# Edits to a minibinder against a Dyadobacter colicin-like immunity protein

The binder covered a surface of helices and loops on the self-protective colicin-like immunity protein of Dyadobacter, where acidic side chains lay among aromatic and small polar ones.

Target sequence: MVSNLKAQTDNLFQELITLLTAESKFDSYNSQFLQYVQEKHHFIQQNTDEAEVLEAIRGINRYSDEFSFTDINTKKIKVTIDNLYNLANRS

Starting binder, 88 residues: MTPEERLARFVEQKKERLLRDLREGGAVIVSPETAARLIRVVRRLADGGEASELSDEDLRALIRYGAKSGRRNKSMRLDAQAILRARQ

Modelled complex:
């Protein structure tokens, strides 16, 4: 269960990082959020505790409110974060 | 992306939160007059208004509110500062 959740969250983290990498090239202010997401991705790769994974994703959701994105990617970013949150809450 | 475009994008994407916060606490944070001004600014930008058309007074209000309302609004403050500086 935890390893399956970890694989699913890893896929969503990779998608989010890809989107934020593109956004950071367009608006360097967003590199702060990219870096934060990368740090949390690394954290959850080394952690099997579902509560700590959920808290990391809650942190991403809260911090995302400090940023805006291009029209190209803003919906995809929001959906990806929502998918992370929904996945983490399916315990 | 220009500061004007980014400011308008930020306000549009955060409209619901900005309006809620301004209605619930803005008058204490800045003043009743500045909060009322900012509600109008947020609505105008979220409805497709151009940030280039904001008055210096509108921009100063955004800067003051951004400084007092915390890091969630840092992007808004920086963009408003950049727009105002470019006019001087």
């Amino acid at each position: 269960m935890v390893s399956n959740l970890k694989a699913q969250t890893d896929n969503l983290f990779q998608e989010l990082i890809t989107l934020l990498t593109a956004e950071s090239k367009f608006d360097s202010y967003n590199s702060q959020f990219l870096q934060y997401v990368q740090e949390k991705h690394h954290f959850i790769q080394q952690n099997t505790d579902e509560a700590e994974v959920l808290e990391a994703i809650r942190g991403i959701n809260r911090y995302s409110d400090e940023f805006s994105f291009t029209d190209i990617n803003t919906k995809k970013i929001k959906v990806t974060i929502d998918n992370l949150y929904n996945l983490a809450n399916r315990s | 992306m220009t500061p004007e475009e980014r400011l308008a994008r930020f306000v549009e994407q955060k409209k619901e939160r900005l309006l809620r916060d301004l209605r619930e606490g803005g008058a204490v944070i800045v003043s009743p007059e500045t909060a009322a001004r900012l509600i109008r600014v947020v609505r105008r930008l979220a409805d497709g208004g151009e940030a280039s058309e904001l008055s210096d007074e509108d921009l100063r209000a955004l800067i003051r509110y951004g400084a007092k309302s915390g890091r969630r609004n840092k992007s808004m403050r920086l963009d408003a500062q950049a727009i105002l500086r470019a006019r001087q």

One part of the target site included Phe26, Asp27 and Tyr29, and the other ran from Ser64 to Asp71 and took in Thr74. The binder met this surface with helix 1, a loop bearing Arg71 and Arg72, and helix 5. Each step altered the working design, meaning the best binder up to that point, and was compared with it. All structures and changes in binding described here were computed, and none was measured.

## Step 1: F10Y, Q13D and K74L

With F10Y, Q13D and K74L made, the binder was predicted to bind far worse. In helix 1, Phe10 and Gln13 had rested against target Ser68, and Gln13 had hydrogen-bonded to the backbone of target Phe69. Lys74, in helix 5, had only grazed target Tyr29. The variant could not be placed reliably on the target. A short, negative aspartate may have suited this acidic site poorly, but its effect was not isolated.

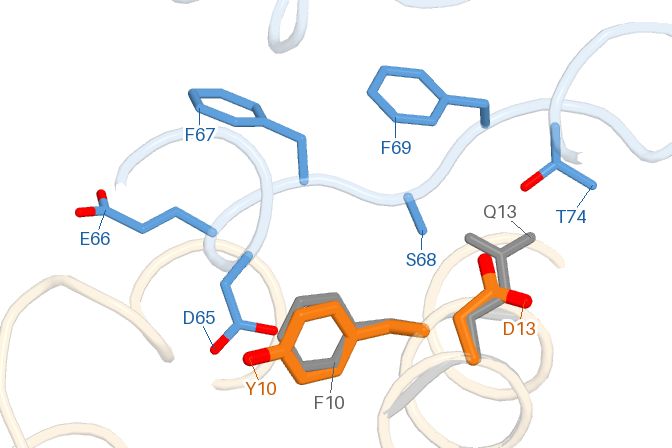
Q13D and F10Y overlaid on the earlier pose near target Ser68 and Phe69, with old side chains gray, new ones orange and target residues blue. In every panel, a dashed line is a polar contact in that particular model; some don't hold up in repeat predictions, and the text doesn't count them.

## Step 2: K14E, R72K and L78P

Variant K14E/R72K/L78P behaved in the model as a severely compromised binder, with no dependable placement. Binder Lys14 and Arg72 had both formed salt bridges with target Asp65, and Lys14 had also bonded to the target backbone at Asp65 and Phe67. Glutamate would set like charges together and could not donate those hydrogen bonds. Binder Leu78 had scarcely reached target Tyr29, although proline there may have distorted helix 5.

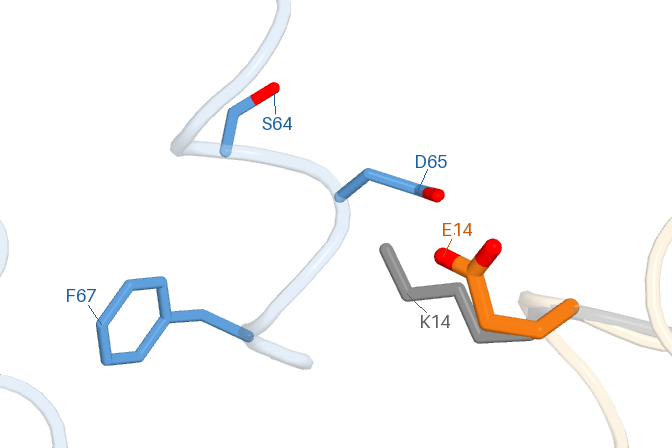
K14E overlaid on the earlier pose beside target Ser64, Asp65 and Phe67.

## Step 3: Q13Y

Due to Q13Y, the predicted interaction was badly undermined, and no trustworthy complex emerged. The slender glutamine had fitted against target Ser68 while its amide reached the backbone of target Phe69. A rigid, bulky tyrosine probably could not reproduce that geometry, despite having a hydrogen-bonding group of its own.

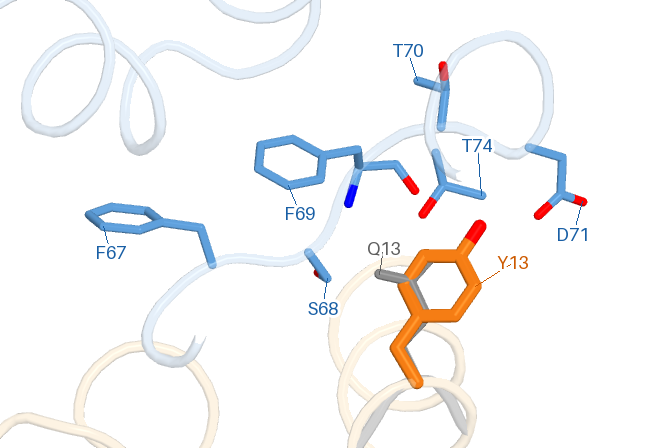
Q13Y overlaid on the earlier pose near target Ser68, Phe69 and Thr74.

## Step 4: R6A

Once R6A was made, the binder was expected to bind far worse. Arg6, early in binder helix 1, had formed a salt bridge with target Asp27. Alanine had neither the charge nor the reach for this, and the binder's position became uncertain, suggesting that the ion pair helped secure this end of the helix.

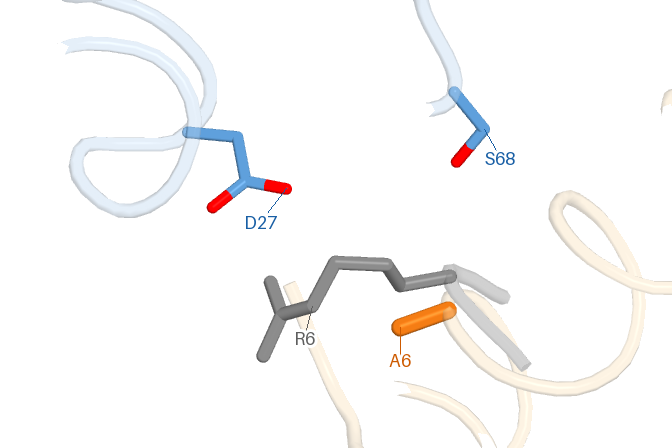
R6A with target Asp27 and Ser68.

## Step 5: G25R, S31G and S75H

Variant G25R/S31G/S75H was modelled as an improved binder and became the working design. In helix 5, Ser75 had touched only target Tyr29, whereas His75 lay against target Tyr29 and Phe67 and hydrogen-bonded to the backbone of target Glu66. Binder Arg6 and Asp79 also gained contact with that tyrosine, Asp79 forming a hydrogen bond. Binder loop positions 25 and 31 made no lasting contact before or after. A polar ring beside two aromatic residues offered a plausible explanation, but the three edits were not separated.

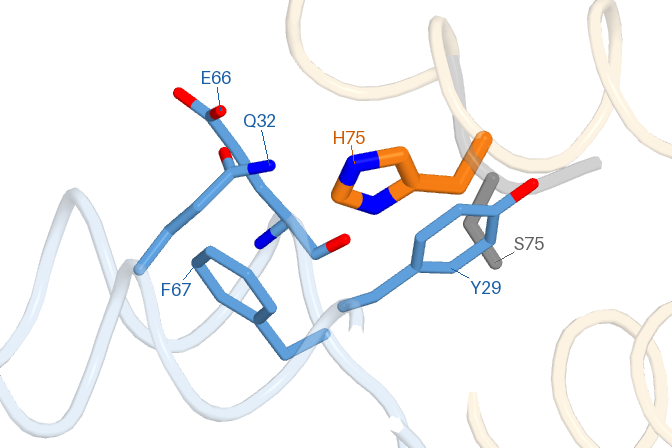
S75H among target Tyr29, Glu66 and Phe67.

## Step 6: M1V

Owing to M1V, the computed interaction was weakened, and the edit was set aside. At the binder's N terminus, Met1 had brushed target Phe26, while Val1 settled against both Phe26 and Asp27. Binder Arg9 gained contact with target Phe26 but lost its salt bridge to Asp27, a hydrogen bond to Ser68 and its packing against Phe69. Binder Glu12 also came close to the like charge of target Asp71. In this background, those changes seemed to outweigh the added packing.

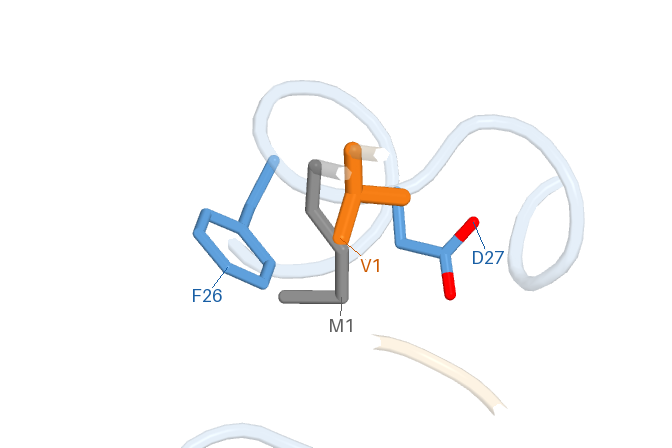
M1V beside target Phe26 and Asp27.

## Step 7: Q13S

With Q13S in place, the binder was predicted to bind much worse. In the working design, Gln13 had hydrogen-bonded to target Thr74 in addition to its contacts with Ser68 and the Phe69 backbone. The variant had no convincing bound arrangement. Serine was polar but probably too short, so a smaller side chain appeared to match this position no better than the larger tyrosine had.

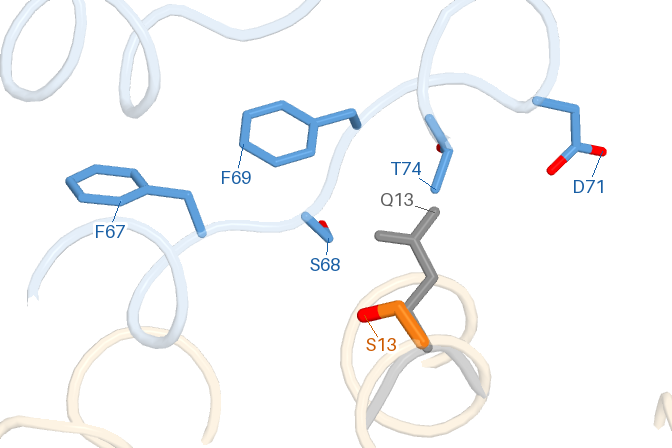
Q13S overlaid on the earlier pose near target Ser68, Phe69 and Thr74.

## Step 8: R6E, F10W and Q13R

Variant R6E/F10W/Q13R behaved computationally as a greatly impaired binder, and its contacts could not be assigned. Binder Arg6 had paired with target Asp27 and hydrogen-bonded to target Tyr29, so glutamate would probably have replaced attraction with repulsion. The other two edits enlarged side chains that had already lain against target Ser68 and may have crowded that loop.

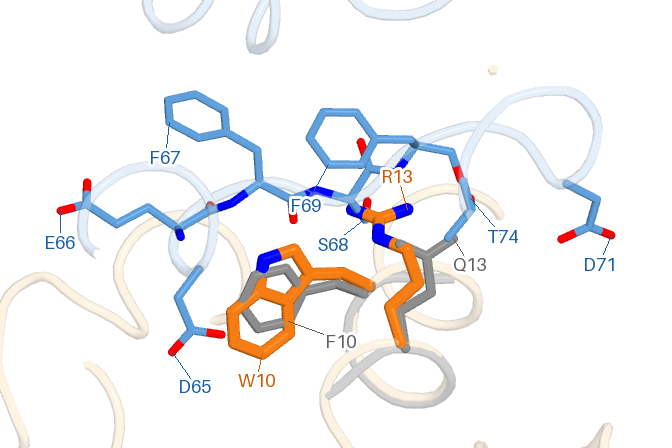
Q13R and F10W overlaid on the earlier pose along target Asp65 to Phe69.

## Step 9: R6I, R17K and R72N

Due to R6I, R17K and R72N together, the modelled interaction was severely undermined, leaving no reliable complex. All three binder arginines had formed salt bridges, Arg6 with target Asp27 and the others with target Asp65. Isoleucine and asparagine removed the charge, while lysine kept it on a shorter side chain. The binder may thus have loosened at both aspartates at once.

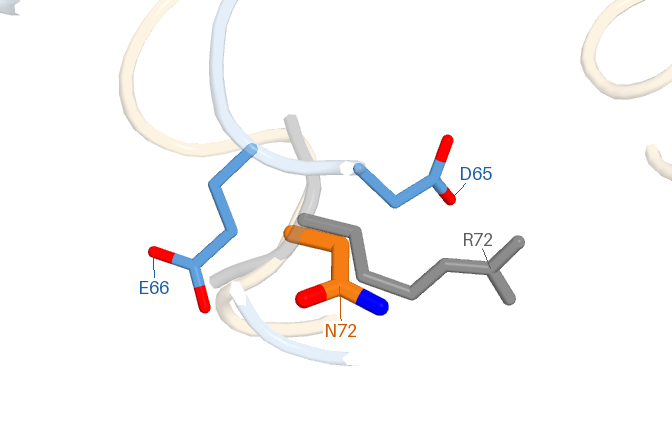
R72N overlaid on the earlier pose beside target Asp65 and Glu66.

## Step 10: R9W

When R9W was made, the binder was expected to bind far less well. From helix 1, Arg9 had linked both parts of the target site, pairing with Asp27, hydrogen-bonding to the side chain and backbone of Ser68, and lying against Ser68 and Phe69. Tryptophan, uncharged and with a single side-chain donor, presumably could not sustain this network, and no credible binding mode was found.

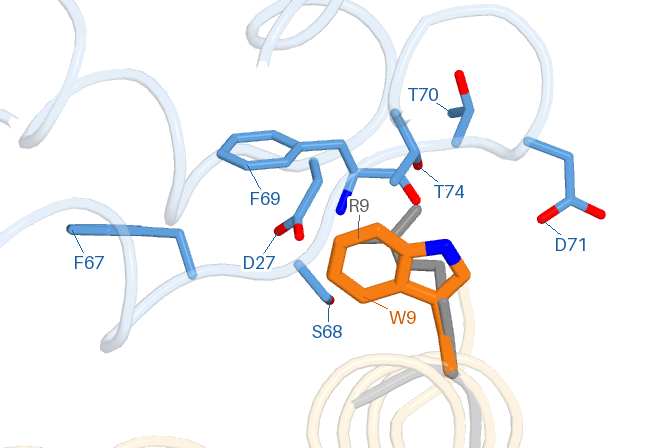
R9W overlaid on the earlier pose near target Asp27, Ser68 and Phe69.

## Step 11: F10Y

Variant F10Y was predicted to be a compromised binder. Binder Tyr10 kept the phenylalanine's contact with target Ser68 and added one with target Glu66, but binder Lys14, a helical turn away, lost its hydrogen bond to the backbone of target Asp65. Accommodating the hydroxyl may have shifted the local fit. As in step 6, extra packing coincided with a loss of polar bonding nearby.

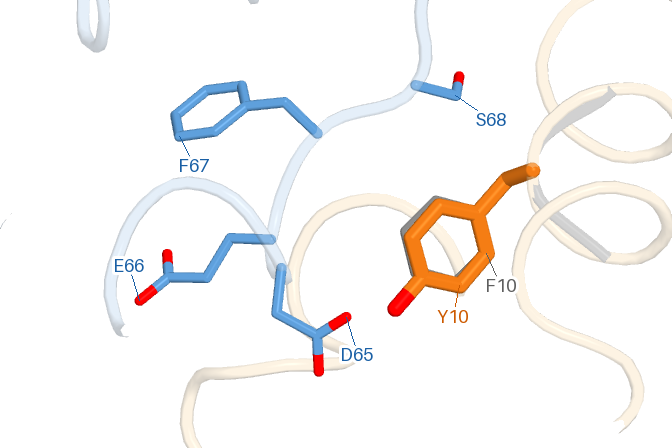
F10Y with target Asp65, Glu66 and Ser68.

## Step 12: E12R

Due to E12R, the predicted interaction was reinforced, and the edit entered the working design. Glu12, in binder helix 1, had made no persistent contact, whereas Arg12 formed a salt bridge with target Asp71. The reversal probably helped both by removing a negative charge near an acidic loop and by supplying a long, positive side chain that could reach it.

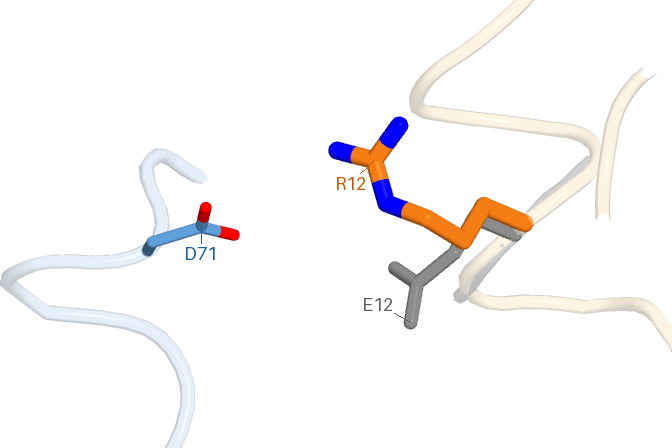
E12R beside target Asp71.

## Step 13: M1V, R25G and H75S

With M1V, R25G and H75S made together, the binder was predicted to bind better, and all three were carried forward. Binder Val1 again lay against target Phe26 and Asp27, but this time binder Arg9 kept its salt bridge and hydrogen bonds. Binder position 25 still had no steady partner. Ser75 retained contact with target Tyr29 but lacked the histidine's contacts with target Glu66 and Phe67, and binder Leu78 and Asp79 lost theirs with Tyr29.

These mostly lost contacts did not readily explain the gain. Valine may have been better tolerated once Arg12 was present, although no variant tested that alone.

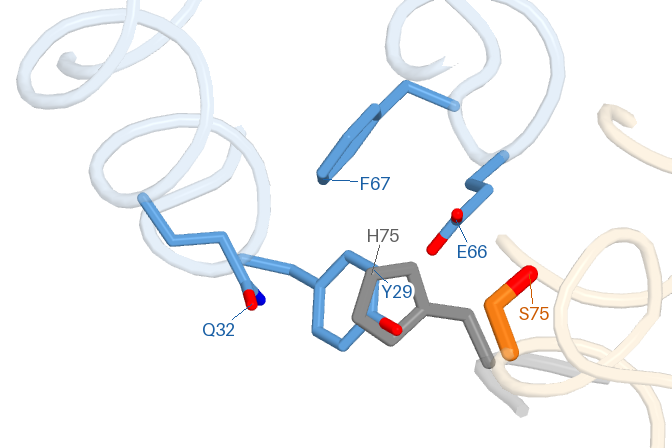
H75S among target Tyr29, Glu66 and Phe67.

## Step 14: R6K, R17K and R72N

Variant R6K/R17K/R72N behaved in the model as a far poorer binder, without a well-defined position on the target. The three arginines had again been paired with target Asp27 or Asp65. Unlike in step 9, binder position 6 stayed positive, yet this did not rescue the combination. Either lysine substituted poorly for arginine's broad, flat guanidinium group, or the charge at binder position 72 was needed, or perhaps both.

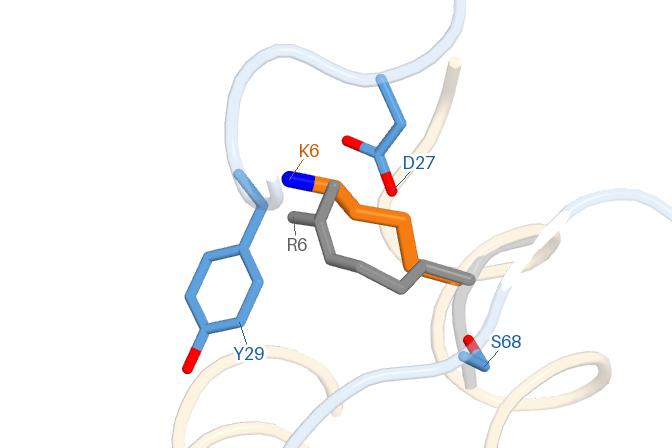
R6K overlaid on the earlier pose near target Asp27, Tyr29 and Ser68.

## Step 15: V1A, R9V and R17D

As a result of V1A, R9V and R17D, the computed interaction was greatly weakened, and the complex could not be modelled with confidence. Alanine offered less surface to target Phe26, and valine could not replace the polar bonds from binder Arg9 to target Asp27 and Ser68. Aspartate at binder position 17 would have faced the like charge of target Asp65, the arginine's former partner. Any of these could have contributed.

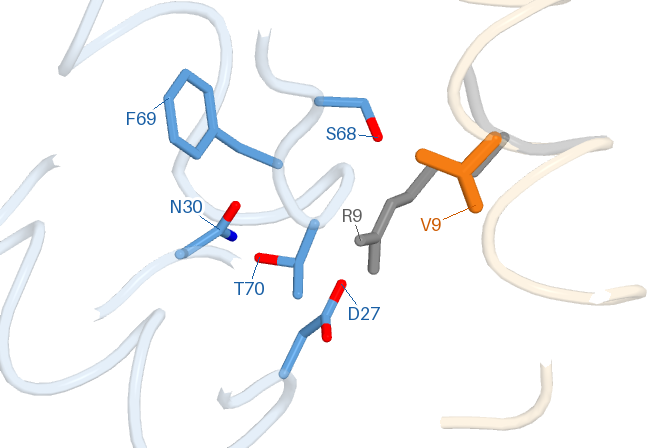
R9V overlaid on the earlier pose near target Asp27, Ser68 and Phe69.

## Step 16: K14R

After K14R, the binder was expected to bind far worse, although its charge was unchanged. The ammonium group of binder Lys14 had paired with target Asp65 while bonding to the target backbone at Asp65 and Phe67. Arginine, like the glutamate-bearing variant of step 2, gave no secure placement. This site therefore seemed to need lysine's compact tip as well as a positive charge.

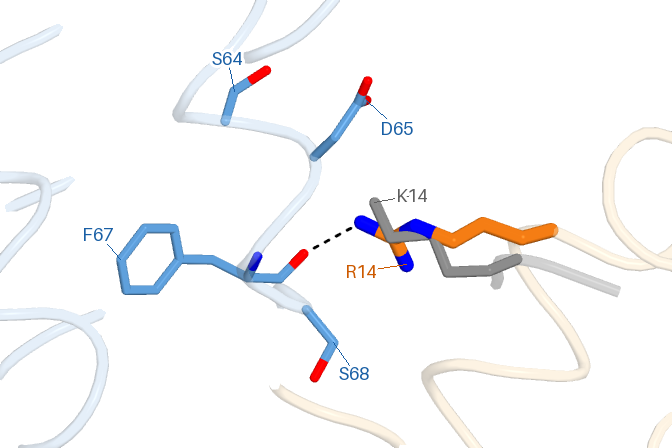
K14R overlaid on the earlier pose beside target Asp65 and Phe67.

## Step 17: V1N, F10K and R12H

Variant V1N/F10K/R12H was modelled as a severely compromised binder, with no dependable contacts to inspect. Polar side chains replaced binder Val1, which had lain against target Phe26 and Asp27, and binder Phe10, which had covered target Ser68. Histidine, shorter than arginine and mostly neutral, was unlikely to preserve the salt bridge to target Asp71. The share of each edit remained unknown.

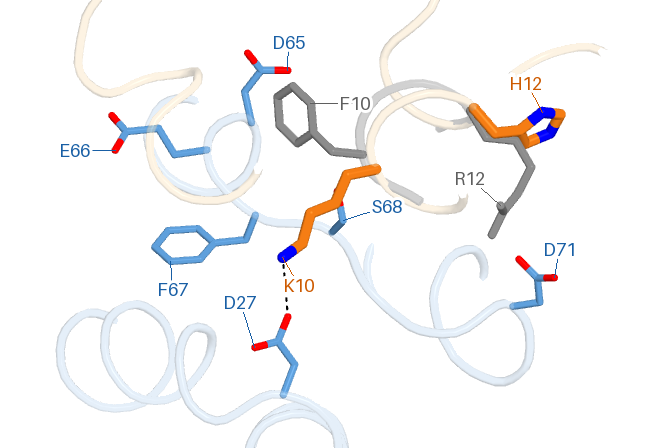
F10K and R12H with target Glu66, Ser68 and Asp71.

## The design carrying M1V, E12R and S31G

The best design overall was the working design from step 13, which was predicted to bind far better than the starting binder and had a confidently modelled interface. Binder positions 25 and 75 had returned to their starting residues, leaving M1V, E12R and S31G. Of these, only E12R had improved predicted binding on its own.

Final sequence: VTPEERLARFVRQKKERLLRDLREGGAVIVGPETAARLIRVVRRLADGGEASELSDEDLRALIRYGAKSGRRNKSMRLDAQAILRARQ

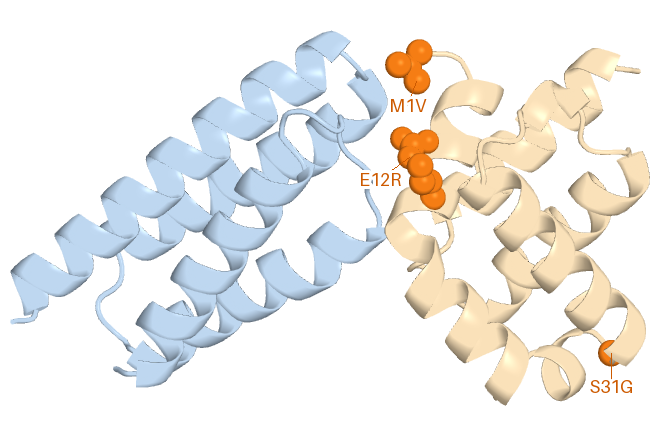
The whole final complex, with the target pale blue, the binder pale orange and side chains that differ from the start as orange spheres.

## What the predictions favored against this target

The predictions favored a binder that met the target's acidic residues with positive side chains, mainly from helix 1. Binder Arg6 and Arg9 paired with target Asp27, binder Arg12 with target Asp71, and binder Lys14, Arg17 and Arg72 with target Asp65. Single edits supported arginine at positions 6, 9 and 12 and specifically lysine at 14. Arg17 and Arg72 were changed only in combinations, and binder Arg71, paired with target Glu66, was never varied.

Around target Ser68 and Phe69, close fit appeared to matter too, with glutamine preferred at binder position 13 and phenylalanine at 10. The edges were more flexible: valine at binder position 1 depended on its background, and improved designs carried either serine or histidine at 75.

The predictions disfavored removing or reversing the interface's positive charges, resizing binder Gln13, and adding packing at the expense of nearby polar bonds. Even the conservative edits K14R and F10Y lowered predicted binding, so side chains at or beside hydrogen bonds to the target backbone were best kept in their original shape.